The target is a HicB-like antitoxin of toxin-antitoxin system domain-containing protein from Chlamydomonas.

Target sequence: MKVSFVGVHFVFGPEWNEIWVPDVGGACVMASSIDEAMADITSQLEACLEDYTDTGRDIPPASDEAKAMVKAADMLKDFQVEMPGAYPQPTAQHVVVVTCELMDGRDSANVPSSYVPSGPDKGKHQPIYAK

Starting nanobody, numbered sequentially: QVQLVESGGGLVQAGGSLRLSCGASGTVDSIFFTGWYRQASGKQRELVASINSLGYTNYADSVKGRFTISRDNAKNTVYLQMNSLKPEDTAVYYCKALIFSGGVIEAYWGQGTQVTVSS

Computed backbone of the complex, before any changes:
């Protein structure tokens, strides 16, 4: 089945494009062009979601564009604090829609991932931008 | 489980050189960003140099022209070449990296390596 998530495309400099899918931890990529970033994030999102289905977890609900943009902005601020000098202020940021093919869900896992750490939307060891 | 290991620190005379290494062990699919930070006694930790997977580098003004960050993707290792060392470069040097592994991206700190520059 097809599933879609809002991604946020940040431009941090010449040939420095990142796309983050804030609802799915680990779904983020860095590429020299937007076309490459779009192809890469599609594959990475698919891989992240397959880990959910392979472990019997429900895939995360998709945020709308406004919520995704706020989540991504918060993730960037957390990154800039945690990793000083890693990210300049972006020169542009855009909403994109990332769509991938996913095998139909099987059972929902009742065992939540022992997923790591911090992020505003989970209670686990969420990195600044991971699930 | 990913672990960062720094090496190459030590005692060196002013004007000398050292090369620090930051190697990632464990399951690593990719490294988005690596930064070298330093903390002198009683000071806050500060960025020294950074490099991302696209090759963008950043340097603190105090080290520009003397320090060079580089990476060896085949070894998952980042190096900090430190030339023309000064006593004010004395600090514990830490690497920190954003690492994609096991479907997640996380930031990891190394344990630090001491650099001491004698006059």

All structures and binding changes come from computational modelling of the interface, not from measurement.

## Candidate 1

Leu54→Lys in CDR2 and Ile105→Leu in CDR3 are predicted to diminish binding. No reliable binding mode emerges. In the starting design, Leu54 rests against target Trp16, Met30 and Ala31, and Ile105 against target Cys28 and Tyr129. A charge probably suits the nonpolar patch around Trp16 poorly, although either mutation could be responsible.

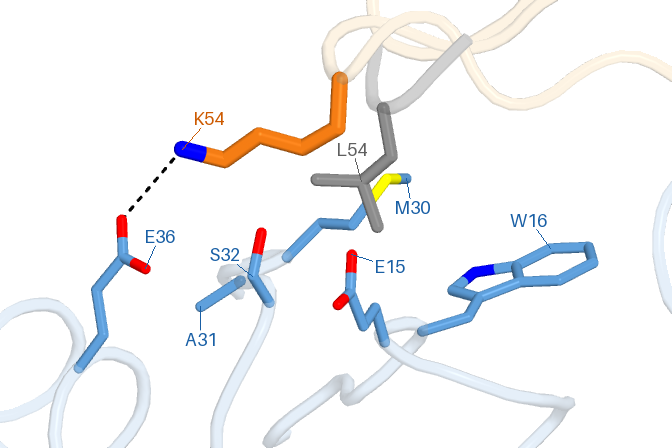
Leu54→Lys near target Trp16, Met30 and Ala31, with the old side chain gray, the new one orange and target residues blue. Dashes in these pictures mark polar contacts in a single prediction; the text counts only contacts that most of the models share.

## Candidate 2

With Tyr56→Phe in CDR2 and Val104→His in CDR3, predicted binding is essentially unchanged, and the parent sequence stays. Tyr56 hydrogen-bonds to the backbone of target Pro14 and lies against Trp16, whereas phenylalanine, lacking the hydroxyl, only grazes target Glu15. Position 104 remains marginal. The nanobody shifts, and new contacts with target Phe79, Glu82 and Met75 may offset the losses.

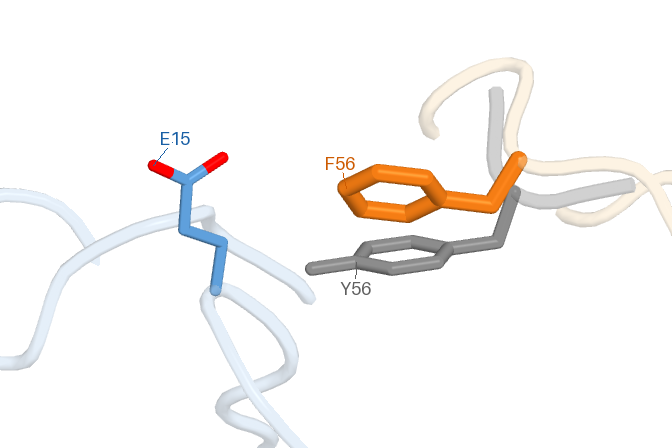
Tyr56→Phe near target Glu15, with the old binder overlaid on the new pose.

## Candidate 3

Phe32→Tyr and Phe33→Tyr, both in CDR1, are predicted to boost binding. Tyr32 keeps the ring contacts with target Cys28, Val29 and Met30 and adds a hydrogen bond to Gln44. Tyr33 stays against target Met83 and Ala86 but loses Gly85. Adding a polar bond while preserving most of the packing may explain the gain. Both tyrosines enter the parent sequence.

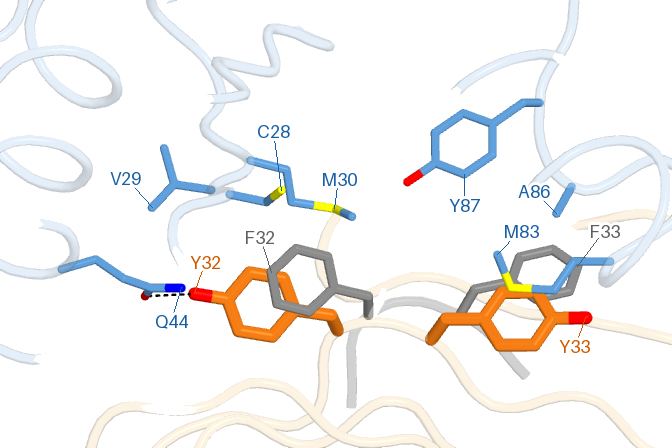
Phe32→Tyr and Phe33→Tyr among target Cys28, Met30, Gln44, Met83 and Ala86.

## Candidate 4

For Ser53→Val in CDR2 and Glu106→Asn in CDR3, the predicted effect is negative. The original residues only brush target Met30 and Gln126, respectively, and their replacements make no persistent contact. The cost may be indirect, since the nanobody moves and its Tyr56 loses the hydrogen bond to target Pro14.

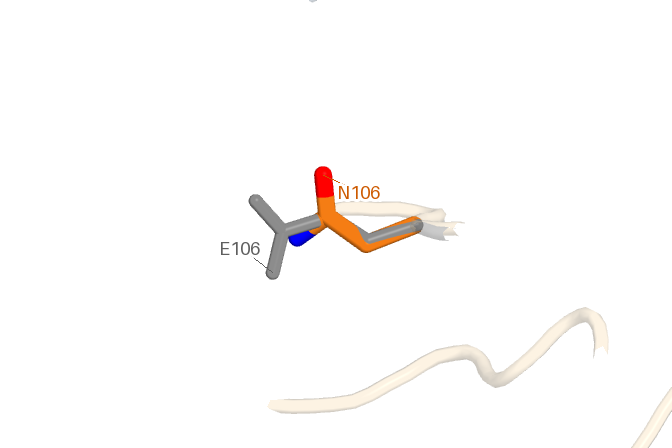
Glu106→Asn, with the old binder overlaid on the new pose and no target residue near enough to draw.

## Candidate 5

Predicted affinity is higher with Lys96→Arg and Phe100→Arg in CDR3. Like the phenylalanine, Arg100 lies against target Gln44, but it also hydrogen-bonds to the backbone of Gly26 and Cys28. Exposed backbone carbonyls are natural partners for a guanidinium group. Arg96 exchanges the lysine's salt bridge with target Glu82 for a bond to that residue's backbone and contact with Met83. The pose adjusts, and both arginines carry forward.

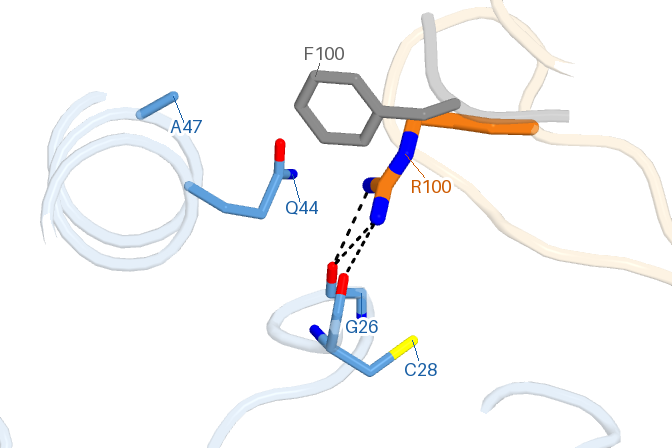
Phe100→Arg beside target Gly26, Cys28 and Gln44.

## Candidate 6

The CDR3 combination of Arg96→Lys, Val104→Arg and Ala107→Phe comes out far ahead in the prediction. The restored Lys96 regains the salt bridge with target Glu82 while retaining the backbone bond. Val104 has no lasting partner, but Arg104 reaches target Asp51 to form a salt bridge, despite the like charge of target Arg57 nearby. Phe107 covers target Glu82 and Met83, where alanine only skims Met83.

Charge pairing and added packing could each contribute, and the nanobody also shifts, with framework Tyr37 moving its backbone bond from target Pro84 to Glu82. This candidate becomes the parent sequence.

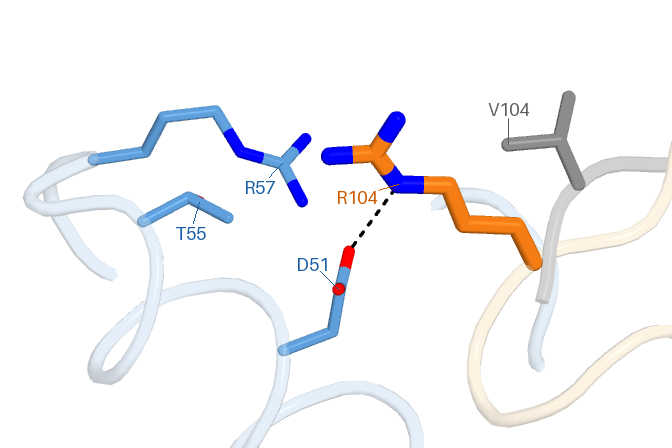
Val104→Arg near target Asp51, Thr55 and Arg57.

## Candidate 7

Ser53→Arg and Tyr56→Asp in CDR2 are predicted to diminish binding sharply. The complex has no dependable pose. Aspartate lacks the ring that Tyr56 sets against target Trp16 and is probably too short for its bond to Pro14. Arginine also adds bulk and charge where serine just reaches target Met30.

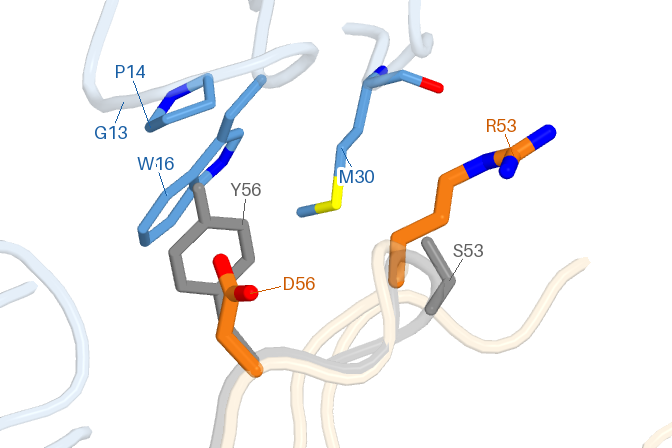
Ser53→Arg and Tyr56→Asp overlaid on the earlier pose, near target Pro14, Trp16 and Met30.

## Candidate 8

Predicted binding is reduced by Lys96→Asp and Arg104→Tyr in CDR3. The salt bridges to target Glu82 and Asp51 disappear, and neither new residue finds a stable partner. This suggests that positive charge is useful opposite these acidic helix residues, though the two positions are not tested separately.

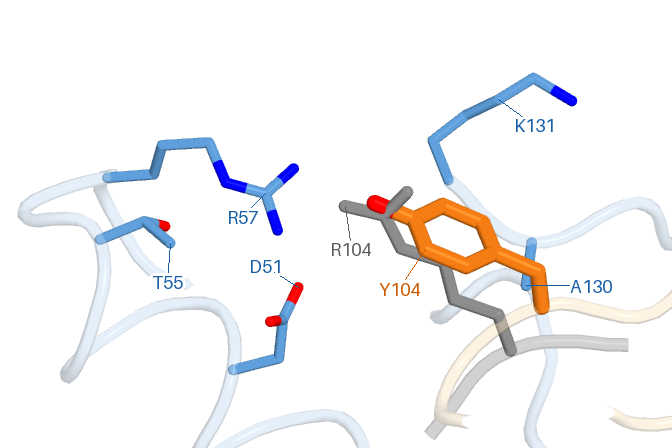
Arg104→Tyr near target Asp51, Thr55 and Arg57.

## Candidate 9

Tyr33→Val in CDR1 with Ser53→Tyr in CDR2 comes out behind in the prediction. The smaller Val33 keeps target Met83 but loses Ala86, while Tyr53 engages target Met30 no more than serine does. Binder Tyr37 and Leu98 also lose packing against target Pro84 and Met83, respectively. Contacts gained elsewhere in CDR3 apparently do not compensate.

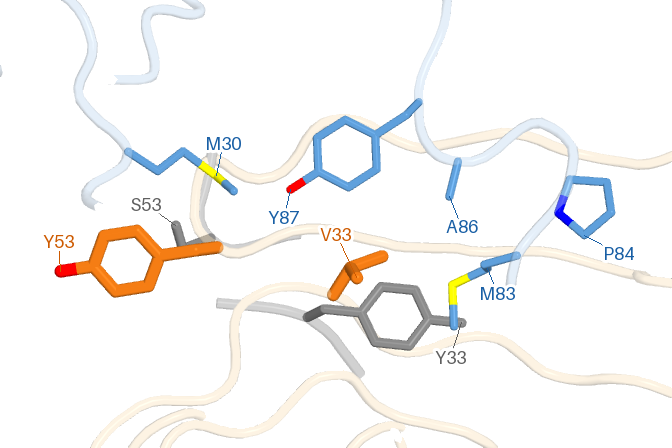
Tyr33→Val and Ser53→Tyr near target Met30, Met83 and Ala86.

## Candidate 10

With Asn52→Gly and Tyr56→Arg in CDR2, predicted affinity is much lower. Glycine gives up the asparagine's contact with target Met30. Arg56 leaves target Pro14 and Trp16 and pairs with Asp40 in a different binding mode. A new salt bridge thus need not help when the original arrangement is lost.

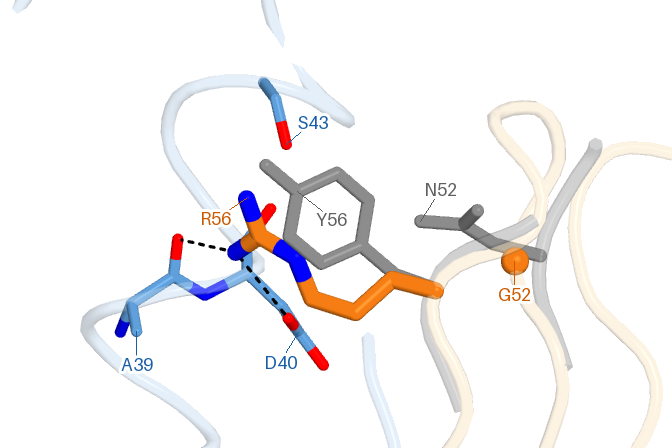
Tyr56→Arg and Asn52→Gly with target Ala39, Asp40 and Ser43, the old binder overlaid on the new pose.

## Candidate 11

The predicted effect of Leu54→Trp in CDR2 and Leu98→Val in CDR3 is strongly negative. No convincing pose is found. Tryptophan may be too bulky for leucine's place among target Trp16, Met30 and Ala31, and valine may be too short to reach target Met83 as Leu98 does.

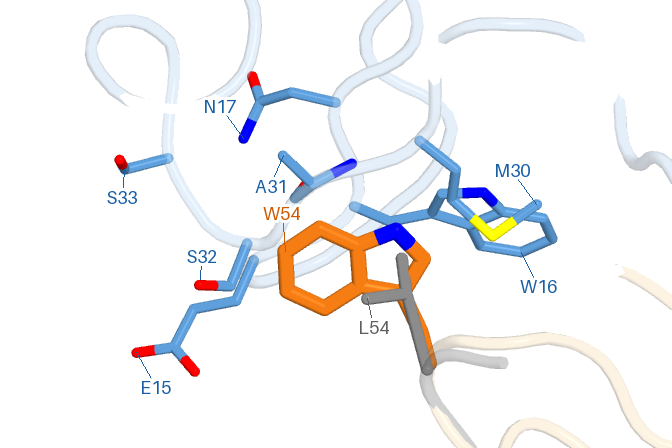
Leu54→Trp overlaid on the earlier pose, near target Trp16, Met30 and Ala31.

## Candidate 12

Tyr32→Arg in CDR1, Asn52→Gln in CDR2 and Ile105→Val in CDR3 leave predicted binding greatly reduced. Tyr32 by now touches target Cys28 and Met30 only lightly, whereas Arg32 lies along Cys28 to Met30, bonds to the Cys28 backbone and forms a salt bridge with Glu18. Val105 keeps target Gly26 and adds Cys28. Gln52 has a looser hold on target Met30 than asparagine, but overall the contacts do not explain so large a drop.

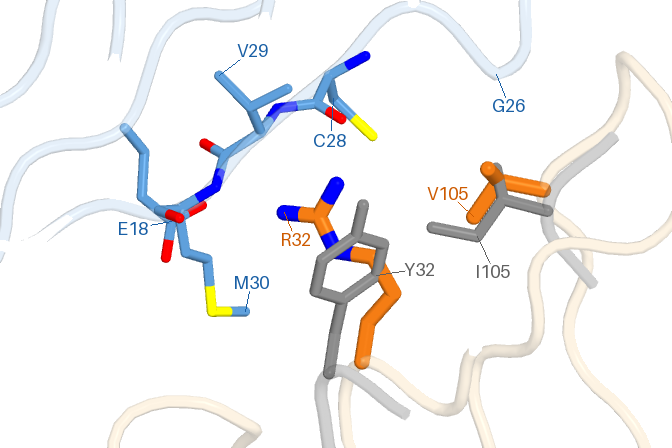
Tyr32→Arg and Ile105→Val near target Glu18, Gly26, Cys28 and Met30.

## Candidate 13

Leu54→Met and Asn58→His in CDR2 fall far behind in the prediction. Methionine keeps target Met30 but loses Trp16 and Ala31, suggesting that leucine's branched shape matters. His58 stays against target Gly85 without the asparagine's hydrogen bond to the Pro84 backbone. The nanobody shifts, and its Tyr37 also loses packing against that proline.

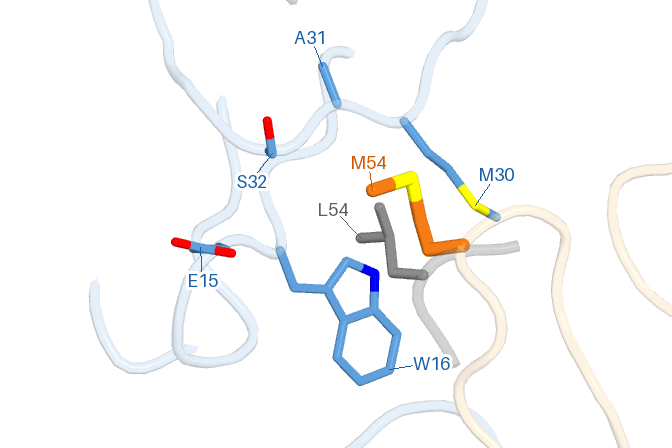
Leu54→Met beside target Trp16, Met30 and Ala31.

## Candidate 14

For Tyr33→Glu in CDR1 and Ser53→Asp in CDR2, predicted affinity is far lower. The binding mode is left uncertain. Tyr33 rests on target Met83 and Ala86, and Ser53 borders target Met30. Carboxylates are costly to strip of water and probably find little compensation among such nonpolar neighbours.

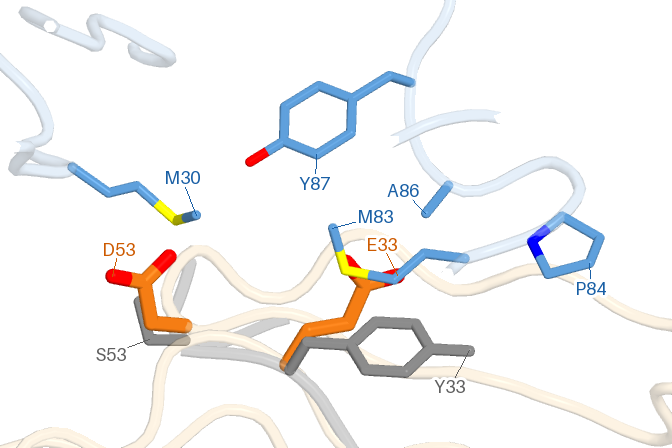
Tyr33→Glu and Ser53→Asp overlaid on the earlier pose, near target Met30, Met83 and Ala86.

## Candidate 15

Leu54→Val in CDR2, together with Arg104→Glu and Phe107→Asn in CDR3, is predicted to diminish binding severely. No trustworthy pose results. Valine shortens the side chain facing target Trp16, Met30 and Ala31, glutamate could repel target Asp51, and asparagine removes the ring covering target Glu82 and Met83. Any of these might contribute.

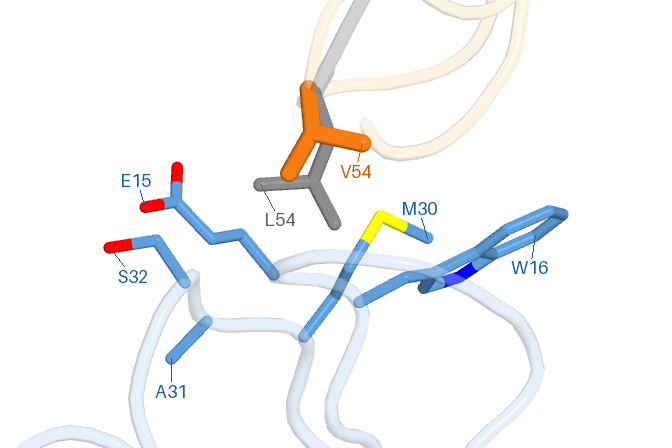
Leu54→Val overlaid on the earlier pose, near target Trp16, Met30 and Ala31.

## Candidate 16

With Leu98→Tyr and Ile105→Val in CDR3, predicted binding is improved. Leu98 contacts target Met83, whereas Tyr98 settles against target Phe79, and Val105 preserves the isoleucine's contact with target Gly26. The aromatic pairing is a plausible source of the gain, although it is not isolated. Both mutations are retained.

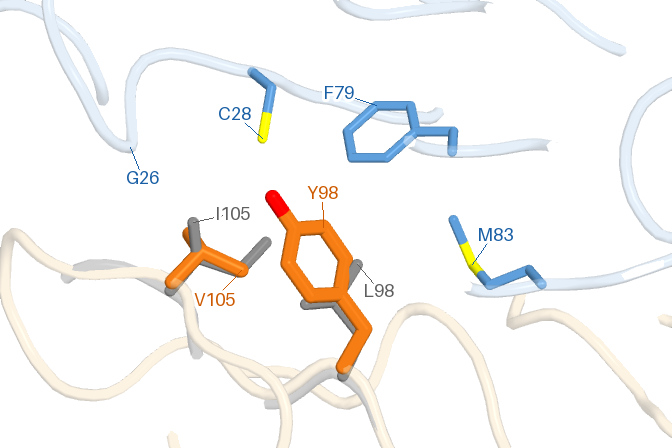
Leu98→Tyr and Ile105→Val near target Gly26, Cys28, Phe79 and Met83.

## Final design

Candidate 16 is the best overall, with a confidently modelled interface and much higher predicted affinity than the start. It carries Phe32→Tyr, Phe33→Tyr, Leu98→Tyr, Phe100→Arg, Val104→Arg, Ile105→Val and Ala107→Phe.

Final sequence: QVQLVESGGGLVQAGGSLRLSCGASGTVDSIYYTGWYRQASGKQRELVASINSLGYTNYADSVKGRFTISRDNAKNTVYLQMNSLKPEDTAVYYCKAYIRSGGRVEFYWGQGTQVTVSS

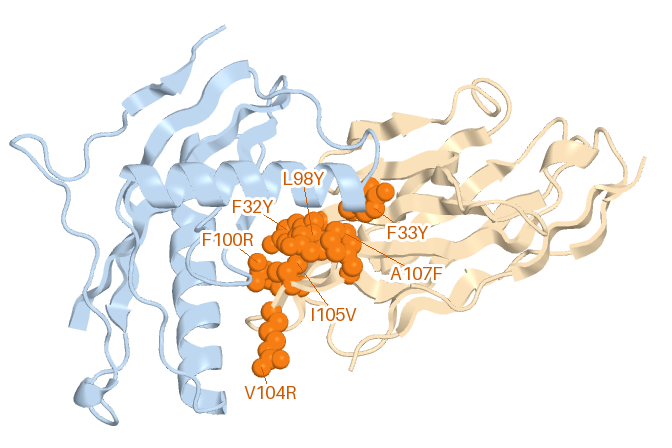
The final complex, with the target pale blue, the binder pale orange and side chains that differ from the start as orange spheres.

## What the target prefers

Because mutations are tested in groups, preferences at single positions are inferences. Against the target's Trp16 and Met30 strands, the predictions favor binder Tyr32, Asn52 and Leu54. An aromatic residue suits position 56, where tyrosine bonds to the backbone of target Pro14 and phenylalanine appears tolerated. Along target Phe79 to Ala86, they favor rings at binder positions 33, 98 and 107, with Tyr37 and Asn58 supplying backbone hydrogen bonds.

Positive charge is favored where it has a suitable partner: binder Lys96 with target Glu82, Arg104 with Asp51, and Arg100 with Gln44 and the Gly26 and Cys28 backbone. A compact nonpolar residue at binder position 105 suffices against target Gly26.

The predictions argue against replacing Leu54, even with another hydrophobic residue, and against enlarging Ser53 or shrinking Tyr33. They also disfavor charged residues at binder positions 32, 33 and 53 to 56, and acidic residues at 96 or 104.